# Designing an antibody Fv against a Streptomyces acyl carrier protein

The surface in question is a patch of helix and loop in the N-terminal half of an acyl carrier protein from Streptomyces. It mixes small nonpolar side chains with polar and acidic ones, and the binder modelled over it is an antibody Fv.

Target sequence: MSDTYDRLAQLLTAKFDVPAQAIGPEATLHDLGLDSLAVVELFVHVDQEWHIPVDEDEAEPEQTVHQVAAYVDACAVRQGPRTV

Starting Fv: VH: EVQLQESGPSLVKPSQTLSLTCSVTGDSVTSGFWSWIRKFPGNKLEYMGYIEPSGRTVYHPSLKSRISITRDTSKNQYYLQLNSVTTEDTATYYCASVNRPVWGAGTTVTVSS VL: DIVLTQSPATLSVTPGDSVSLSCRASQSVESLLHWYQQKSHESPRLLIKYATELESGIPSRFSGSGSGTDFTLSINSVETEDFGMYFCQQVREMLSTFGGGTKLEIK

Predicted starting complex, target first:
């Protein structure tokens, strides 16, 4: 599992009340109980806490946790590498 | 805040079906993982099964042939049916969310002639 | 099935004592273990999530430690309201299992 996947799993458990044992790479956000508003809130948290400018219009409940992690990684590379 | 309330009969005869209702307030029954748990005399706890946000169900293997968990989104309730009960099914039954977890107050069901 | 074995079965203490309750799993559950208190005629009250996370509203005298197969619930300076049953739940699997409990009683 990628570092981003693990960070997403922790965020889902800590802020979205998802049971840790329900999270897997093929679980969709809908399977985990997130509706469209909650998925937007997830993307907002990634933007605000991780400083990775994800596009909220790309937020879909049908995405798997793995797909969201891949999207976040792509956004991190394209928009803002980390600085020291 | 999420609250759960069990309702149903306190006495069921052997070979009948036990039917319980859990009323959920403060959250949607379609957005969480909702379970049934029972406590036998002697304080043993058994996790009976749960229903997922998708509507899929997972049951304890020992109960799989006679348990059903369903939900009604319009009433924001979920249900337990346990078929062909015996005196060994006498227990306090709890509904509970999986994620927080939050437990209902419990309802005691006695299976007796 | 993952079996959880709690010890001791009964622990008699005086208020003000500090105590530790044990829960051992038959195989690793990582940190996926919860601790509950249950008093007579009440529903279980969640104390500790995921081995170490103190639940909101629970006094800081409660703490959890351990991972893998060995877990401990600690109560620093037991108060009179702390007497009752304590049990652990493994949540490594969605069909979880519970320990047999430890009764904490006044000496």
């Amino acid at each position: 599992m990628s570092d981003t996947y693990d960070r997403l799993a922790q965020l889902l458990t800590a802020k979205f009340d998802v049971p840790a044992q329900a999270i897997g790479p093929e679980a969709t956000l809908h399977d985990l109980g997130l509706d469209s508003l909650a998925v937007v809130e997830l993307f907002v948290h990634v933007d605000q806490e991780w400083h990775i400018p994800v596009d909220e219009d790309e937020a879909e409940p049908e995405q798997t946790v793995h797909q969201v992690a891949a999207y976040v990684d792509a956004c991190a590379v394209r928009q803002g590498p980390r600085t020291v | 805040e999420v609250q759960l309330q069990e309702s149903g009969p306190s006495l069921v005869k052997p070979s009948q079906t036990l039917s319980l209702t859990c009323s959920v307030t403060g959250d949607s029954v379609t957005s969480g993982f909702w379970s049934w748990i029972r406590k036998f005399p002697g304080n043993k706890l058994e996790y009976m099964g749960y229903i997922e946000p998708s509507g899929r169900t997972v049951y304890h293997p020992s109960l799989k042939s006679r348990i059903s968990i369903t939900r009604d989104t319009s009433k924001n309730q979920y249900y337990l049916q346990l078929n062909s009960v015996t005196t060994e099914d006498t227990a306090t039954y709890y509904c509970a969310s999986v994620n927080r977890p939050v437990w209902g107050a419990g309802t005691t069901v006695t299976v007796s002639s | 099935d993952i079996v959880l074995t709690q010890s001791p079965a009964t622990l008699s203490v005086t208020p003000g004592d500090s105590v530790s309750l044990s829960c051992r799993a038959s195989q690793s559950v990582e940190s996926l273990l919860h601790w509950y208190q249950q008093k007579s005629h009440e529903s279980p009250r969640l104390l500790i999530k995921y081995a170490t996370e103190l639940e909101s509203g629970i006094p800081s005298r409660f703490s959890g430690s351990g991972s893998g197969t060995d877990f401990t619930l600690s109560i620093n300076s037991v108060e009179t309201e702390d007497f009752g049953m304590y049990f652990c739940q493994q949540v490594r699997e969605m069909l979880s299992t519970f320990g047999g409990g430890t009764k904490l009683e006044i000496k």

Every structure and binding effect described here is inferred by computation, not observed in an experiment. Numbering is sequential along each chain rather than by an antibody scheme. Each trial is made from the best design so far, called the parent, and compared with it.

## 1. Light-chain Tyr50→Lys

Light-chain Tyr50→Lys, in CDR-L2, is predicted to diminish binding. Neither version can be placed reliably on the target, so there are no contacts to explain why. The starting design remains the parent.

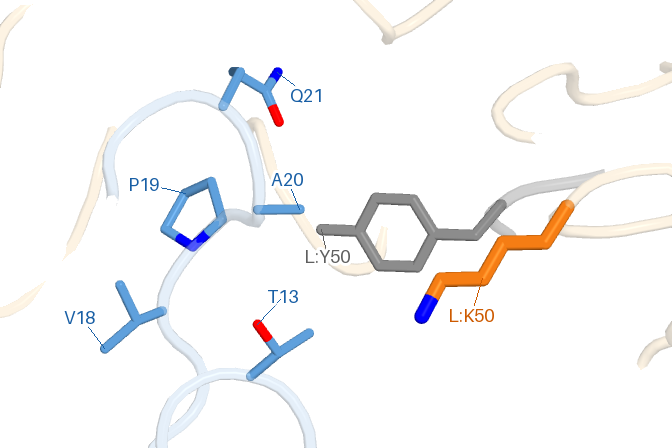
Light-chain Tyr50→Lys, with the old side chain gray, the new one orange, and target residues including Thr13, Pro19 and Ala20 blue. Here and below, any dashes link polar atoms that lie close in one sampled model; the discussion ignores those that don't recur across predictions.

## 2. Light-chain Met94→Gln

In CDR-L3, light-chain Met94→Gln is predicted to boost binding greatly and is carried forward. The Fv now has a well-defined placement, with the backbone of the new glutamine hydrogen-bonded to target Gln21. Methionine has the same backbone, so the polar side chain may help indirectly, by letting the loop settle here.

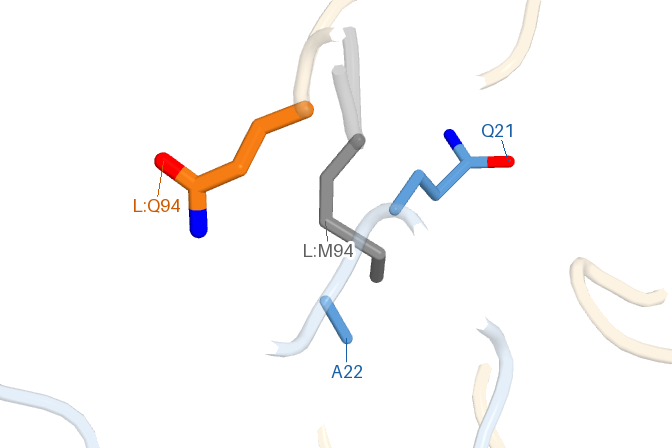
Light-chain Met94→Gln beside target Gln21 and Ala22, with the old binder superimposed on the new pose.

## 3. Heavy-chain Val98→Leu

Heavy-chain Val98→Leu, in CDR-H3, is predicted to boost binding and joins the parent. Valine rests against target Pro19 and Gln21; the longer leucine also reaches Ala22, probably covering this small patch more fully. Light-chain Gln94 gains a hydrogen bond to the backbone of target Ala22, while heavy-chain Asn99 loses one to target Asp17.

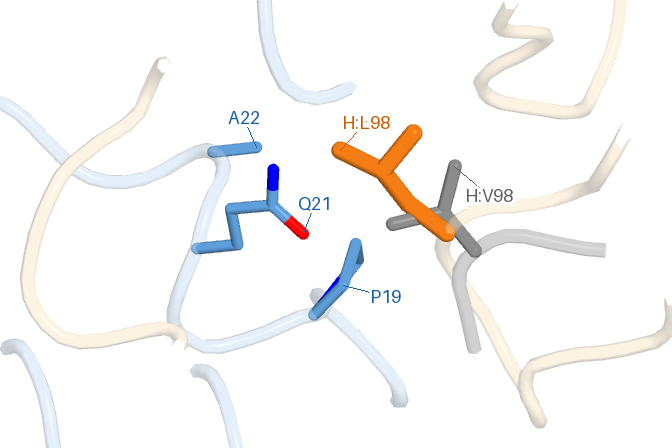
Heavy-chain Val98→Leu with target Pro19, Gln21 and Ala22.

## 4. Light-chain Glu93→Tyr

The CDR-L3 replacement light-chain Glu93→Tyr is predicted to diminish binding, so glutamate stays. Either side chain only grazes target Gln21, but the Fv shifts. Heavy-chain Leu98 leaves target Ala22, and light-chain Tyr50 loses its contact with target Thr13 and its hydrogen bond to the Ala20 backbone. The cost seems to arise away from the replacement itself.

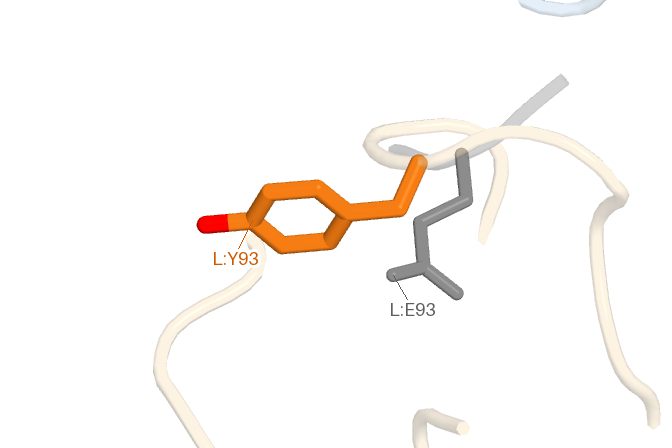
Light-chain Glu93→Tyr, with the old binder superimposed on the new pose and no target residue near enough to draw.

## 5. Heavy-chain Tyr50→Phe/Glu52→Leu

Together, heavy-chain Tyr50→Phe/Glu52→Leu are predicted to boost binding, and both CDR-H2 replacements are kept. The tyrosine only brushes target Gln21 and Ala22, whereas phenylalanine sits against Ala22. Leucine keeps the glutamate's contact with target Asp31 without putting a negative charge beside it. Better packing and relief of repulsion are both plausible, and this trial cannot separate them.

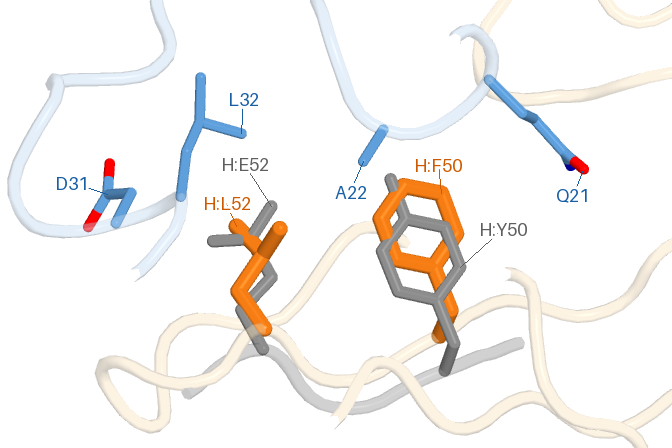
Heavy-chain Tyr50→Phe/Glu52→Leu with target Gln21, Ala22, Asp31 and Leu32.

## 6. Heavy-chain Leu98→Phe / light-chain Ser96→Asp

Heavy-chain Leu98→Phe / light-chain Ser96→Asp is predicted to diminish binding sharply and is dropped. Phenylalanine meets the same target residues as leucine, while aspartate loses the serine's faint contact with target Gln21. Light-chain Val91 gains a backbone hydrogen bond with that glutamine, but light-chain Tyr50 disengages from target Thr13 and Ala20. Either the added bulk or the new charge could be responsible.

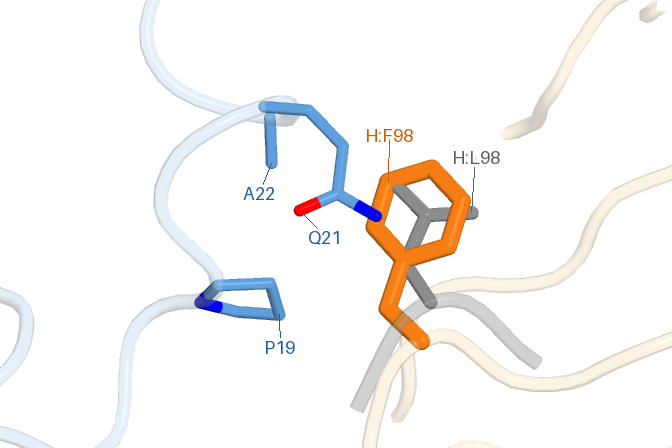
Heavy-chain Leu98→Phe with target Pro19, Gln21 and Ala22.

## 7. Heavy-chain Phe50→Leu/Pro53→Ile

The pair heavy-chain Phe50→Leu/Pro53→Ile is predicted to boost binding and gives the new parent. Heavy-chain position 50 withdraws from target Ala22 and only skims Gln21, while heavy-chain Leu52 picks up the Ala22 contact. The proline touches target Leu32 and Gly33; isoleucine keeps Gly33 and forms a backbone-to-backbone hydrogen bond with Asp31. Removing proline frees an amide NH and relaxes the loop, which may permit that bond, though neither replacement is tested alone.

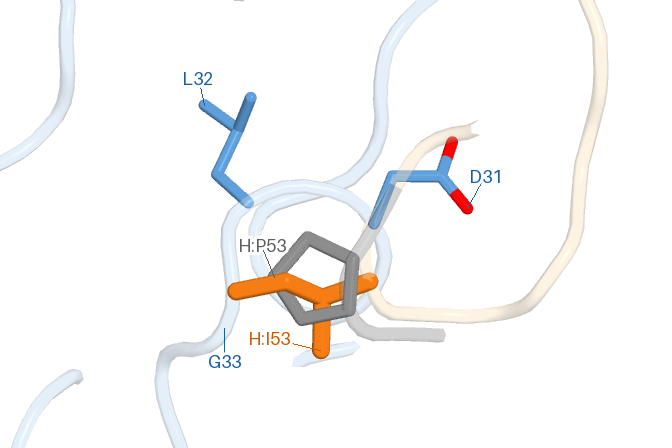
Heavy-chain Pro53→Ile with target Asp31, Leu32 and Gly33.

## 8. Heavy-chain Ile53→His/Leu98→Asp

Heavy-chain Ile53→His/Leu98→Asp is predicted to diminish binding greatly, and the parent stands. Histidine preserves the isoleucine's contacts. Aspartate hydrogen-bonds to target Gln21 but no longer reaches Ala22, and heavy-chain Tyr47 and light-chain Gln94 lose their own bonds to that glutamine. A carboxylate may disturb this network, although histidine could share the blame.

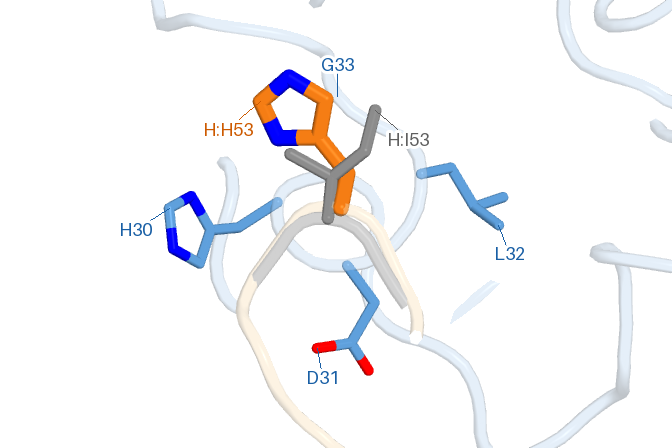
Heavy-chain Ile53→His with target His30, Asp31, Leu32 and Gly33.

## 9. Heavy-chain Ser54→Tyr / light-chain Glu30→Ala

Combining heavy-chain Ser54→Tyr / light-chain Glu30→Ala is predicted to diminish binding severely, so neither is kept. The small serine fits against target His30 and Asp31 and hydrogen-bonds to the latter; tyrosine retains only His30. Alanine removes a like charge near target Asp6, but light-chain Leu32 also loses contact with target Ala20. Any electrostatic relief is apparently outweighed.

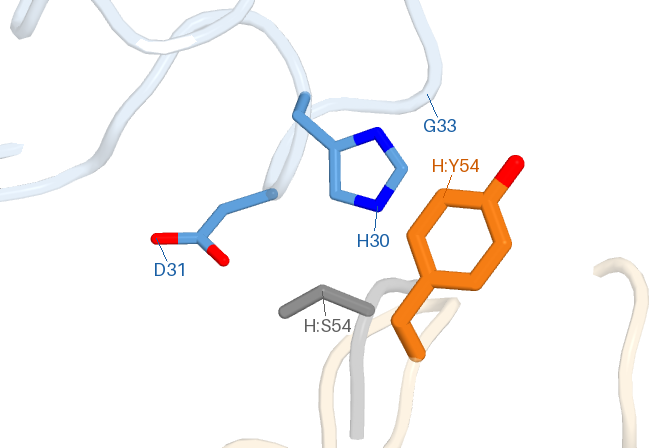
Heavy-chain Ser54→Tyr with target His30, Asp31 and Gly33.

## 10. Light-chain Tyr50→Trp

On its own, light-chain Tyr50→Trp is predicted to diminish binding sharply and is discarded. Tyrosine lies against target Thr13 and Ala20 and hydrogen-bonds to the Ala20 backbone, whereas tryptophan makes no lasting contact. The site seems to suit the phenol's shape and hydroxyl, which a larger aromatic ring cannot reproduce.

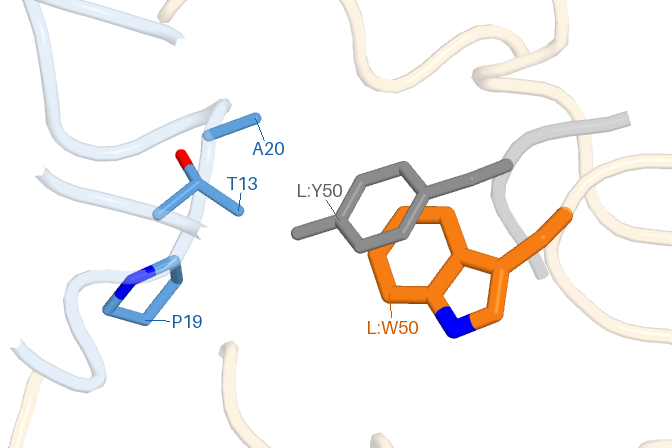
Light-chain Tyr50→Trp with target Thr13, Pro19 and Ala20.

## 11. Heavy-chain Phe33→Trp / light-chain Val91→Ala

Heavy-chain Phe33→Trp / light-chain Val91→Ala is predicted to diminish binding greatly, leaving the parent unchanged. In CDR-H1, tryptophan keeps the contacts with target Pro19, Ala22 and Leu32 and bonds to the Asp31 backbone, but heavy-chain Ile53 loses its bond there. Alanine gives up the valine's packing against target Gln21 and only grazes Ala20. The new hydrogen bond may therefore be just an exchange, with lost packing as an added cost.

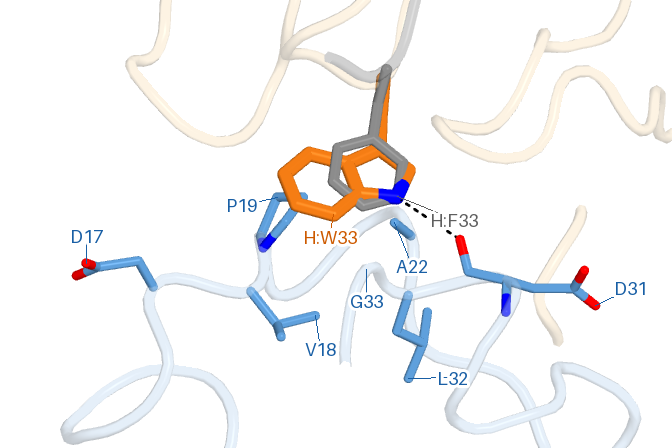
Heavy-chain Phe33→Trp with target residues including Pro19, Ala22, Asp31 and Leu32.

## 12. Heavy-chain Leu52→Pro/Arg56→Met

In CDR-H2, heavy-chain Leu52→Pro/Arg56→Met is predicted to diminish binding severely and is rejected. In the parent, leucine touches target Ala22 and Asp31, and arginine forms a salt bridge with Asp31. The variant has no dependable placement at all. Proline may distort the loop and methionine cannot pair with an acid, but their shares are unknown.

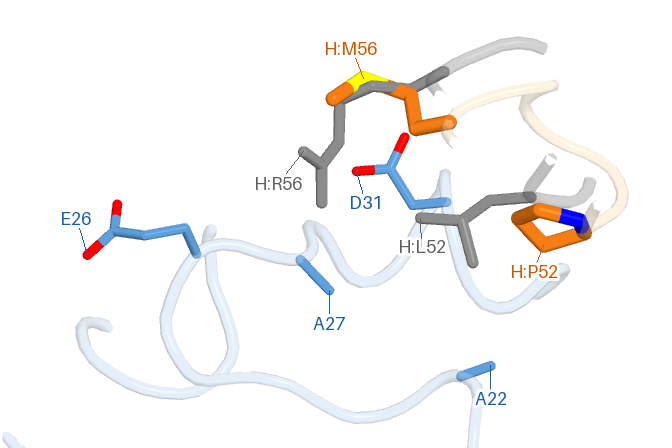
Heavy-chain Leu52→Pro/Arg56→Met with target Ala22, Glu26, Ala27 and Asp31.

## 13. Light-chain Arg92→Lys

Light-chain Arg92→Lys, in CDR-L3, is predicted to diminish binding greatly, so arginine stays. Its salt bridge to target Asp6 disappears, lysine finds no stable partner, and light-chain Leu32 leaves target Ala20. Positive charge alone appears insufficient; the reach and hydrogen-bonding geometry of the guanidinium probably matter.

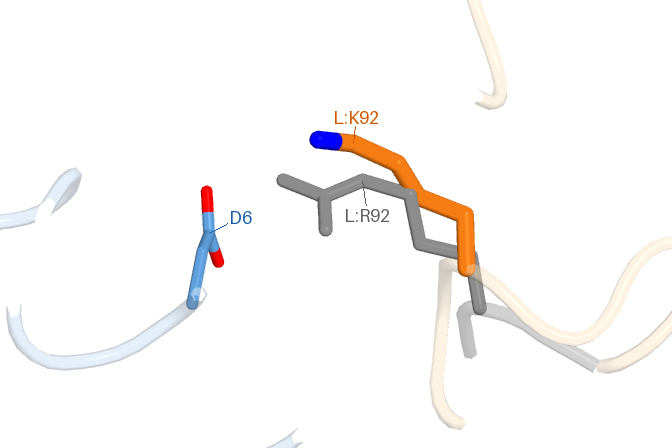
Light-chain Arg92→Lys beside target Asp6, with the old binder superimposed on the new pose.

## 14. Heavy-chain Ser54→Tyr / light-chain Tyr50→Pro

The combination heavy-chain Ser54→Tyr / light-chain Tyr50→Pro is predicted to diminish binding sharply and is dropped. The new tyrosine again loses target Asp31, and proline abandons target Thr13 and Ala20. Heavy-chain Leu50 and Asn99 gain contacts, but heavy-chain Tyr47 and Ile53 lose hydrogen bonds, and heavy-chain Leu98 leaves target Pro19. Disturbing both chains seems to unsettle much of the interface.

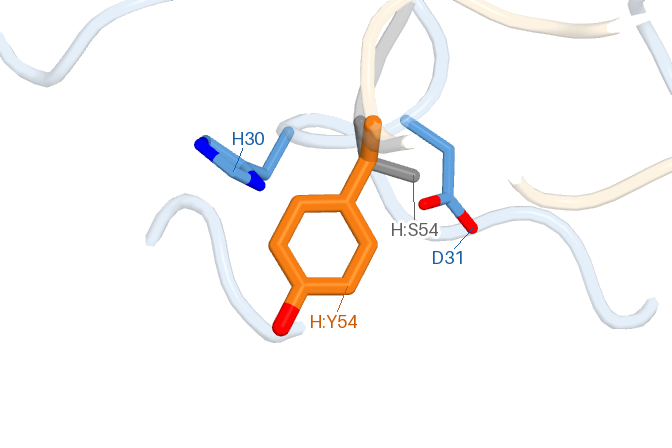
Heavy-chain Ser54→Tyr with target His30 and Asp31.

## 15. Heavy-chain Ile53→Asn / light-chain Gln94→Leu

Heavy-chain Ile53→Asn / light-chain Gln94→Leu is predicted to diminish binding greatly and is not kept. Asparagine retains the isoleucine's contacts and adds a bond to the target His30 backbone. Leucine keeps the backbone bond to target Gln21, but loses the glutamine's bond to the Ala22 backbone and its packing along Ala22, Ile23 and Gly24. Heavy-chain Tyr47 and Leu52 also lose contacts. Read with trial 2, this suggests that light-chain position 94 benefits from a side-chain amide, which leucine and methionine lack.

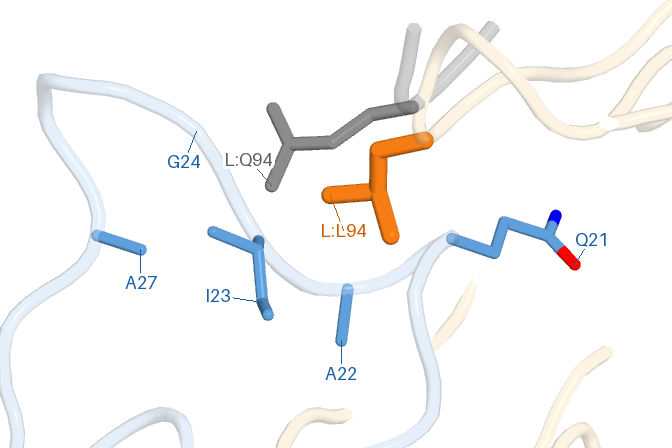
Light-chain Gln94→Leu with target Gln21, Ala22, Ile23, Gly24 and Ala27.

## 16. Heavy-chain Leu52→Phe / light-chain Tyr50→Phe

Together, heavy-chain Leu52→Phe / light-chain Tyr50→Phe are predicted to diminish binding, and the parent stands. The heavy-chain ring adds contacts with target Ala27 and Leu32. The light-chain ring loses its hold on target Thr13 and Ala20, and heavy-chain Tyr47 no longer lies against target Gln21. The missing hydroxyl is a likely cause, though it is not isolated here.

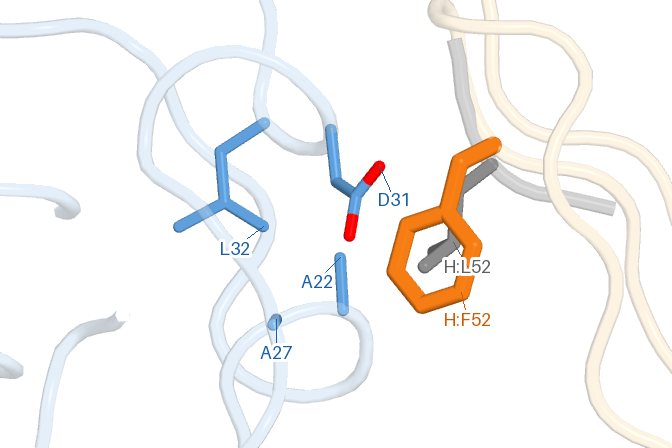
Heavy-chain Leu52→Phe with target Ala22, Ala27, Asp31 and Leu32.

## 17. Heavy-chain Phe33→Leu / light-chain Glu93→Gly

Heavy-chain Phe33→Leu / light-chain Glu93→Gly is predicted to diminish binding severely and is discarded. Leucine still meets target Pro19 and Ala22 but falls short of Leu32. Heavy-chain Leu52 loses target Ala22, while heavy-chain Ile53 gains packing against target Asp31. Glycine, like glutamate, only skims target Gln21. Reduced nonpolar coverage or a more flexible CDR-L3 could each contribute.

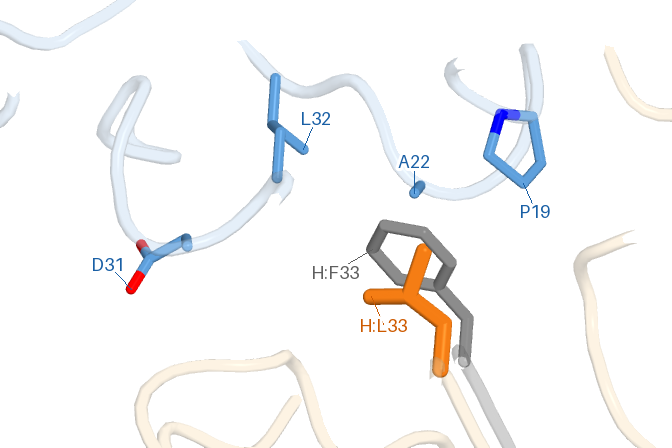
Heavy-chain Phe33→Leu with target Pro19, Ala22, Asp31 and Leu32.

## The resulting design

The best design is that of trial 7, carrying heavy-chain Tyr50→Leu/Glu52→Leu/Pro53→Ile/Val98→Leu and light-chain Met94→Gln. These replacements are predicted to boost binding greatly over the start, and the interface is modelled with confidence.

Final Fv: VH: EVQLQESGPSLVKPSQTLSLTCSVTGDSVTSGFWSWIRKFPGNKLEYMGLILISGRTVYHPSLKSRISITRDTSKNQYYLQLNSVTTEDTATYYCASLNRPVWGAGTTVTVSS VL: DIVLTQSPATLSVTPGDSVSLSCRASQSVESLLHWYQQKSHESPRLLIKYATELESGIPSRFSGSGSGTDFTLSINSVETEDFGMYFCQQVREQLSTFGGGTKLEIK

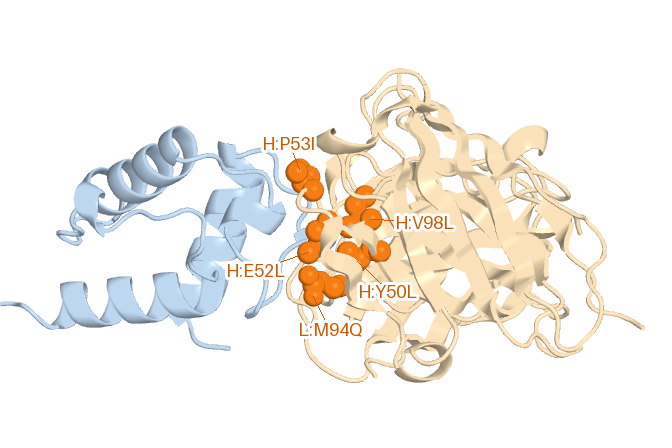
The whole final complex, with the target pale blue, the binder pale orange, and side chains that differ from the start as orange spheres.

## What this target wants from a binder

Around target Pro19, Gln21 and Ala22, the predictions favor nonpolar cover edged with hydrogen bonds. Heavy-chain Phe33 and Leu98 and light-chain Val91 supply the cover. Heavy-chain Tyr47, from the framework, bonds to target Gln21, while the amide of light-chain Gln94 and the hydroxyl of light-chain Tyr50 engage the target backbone.

At target Asp31, they favor an uncharged leucine at heavy-chain position 52, a backbone free to hydrogen-bond at 53, a small polar serine at 54 and arginine at 56. Target Asp6 is best served by light-chain Arg92.

The clearest predicted penalties, from single replacements, come with lysine at light-chain position 92, tyrosine at 93, and lysine or tryptophan at 50. Paired replacements argue more tentatively against acids at heavy-chain positions 52 and 98, a bulky ring at heavy-chain 54, and a nonpolar side chain at light-chain 94. A new local contact is no guarantee of better predicted binding when established ones are lost elsewhere.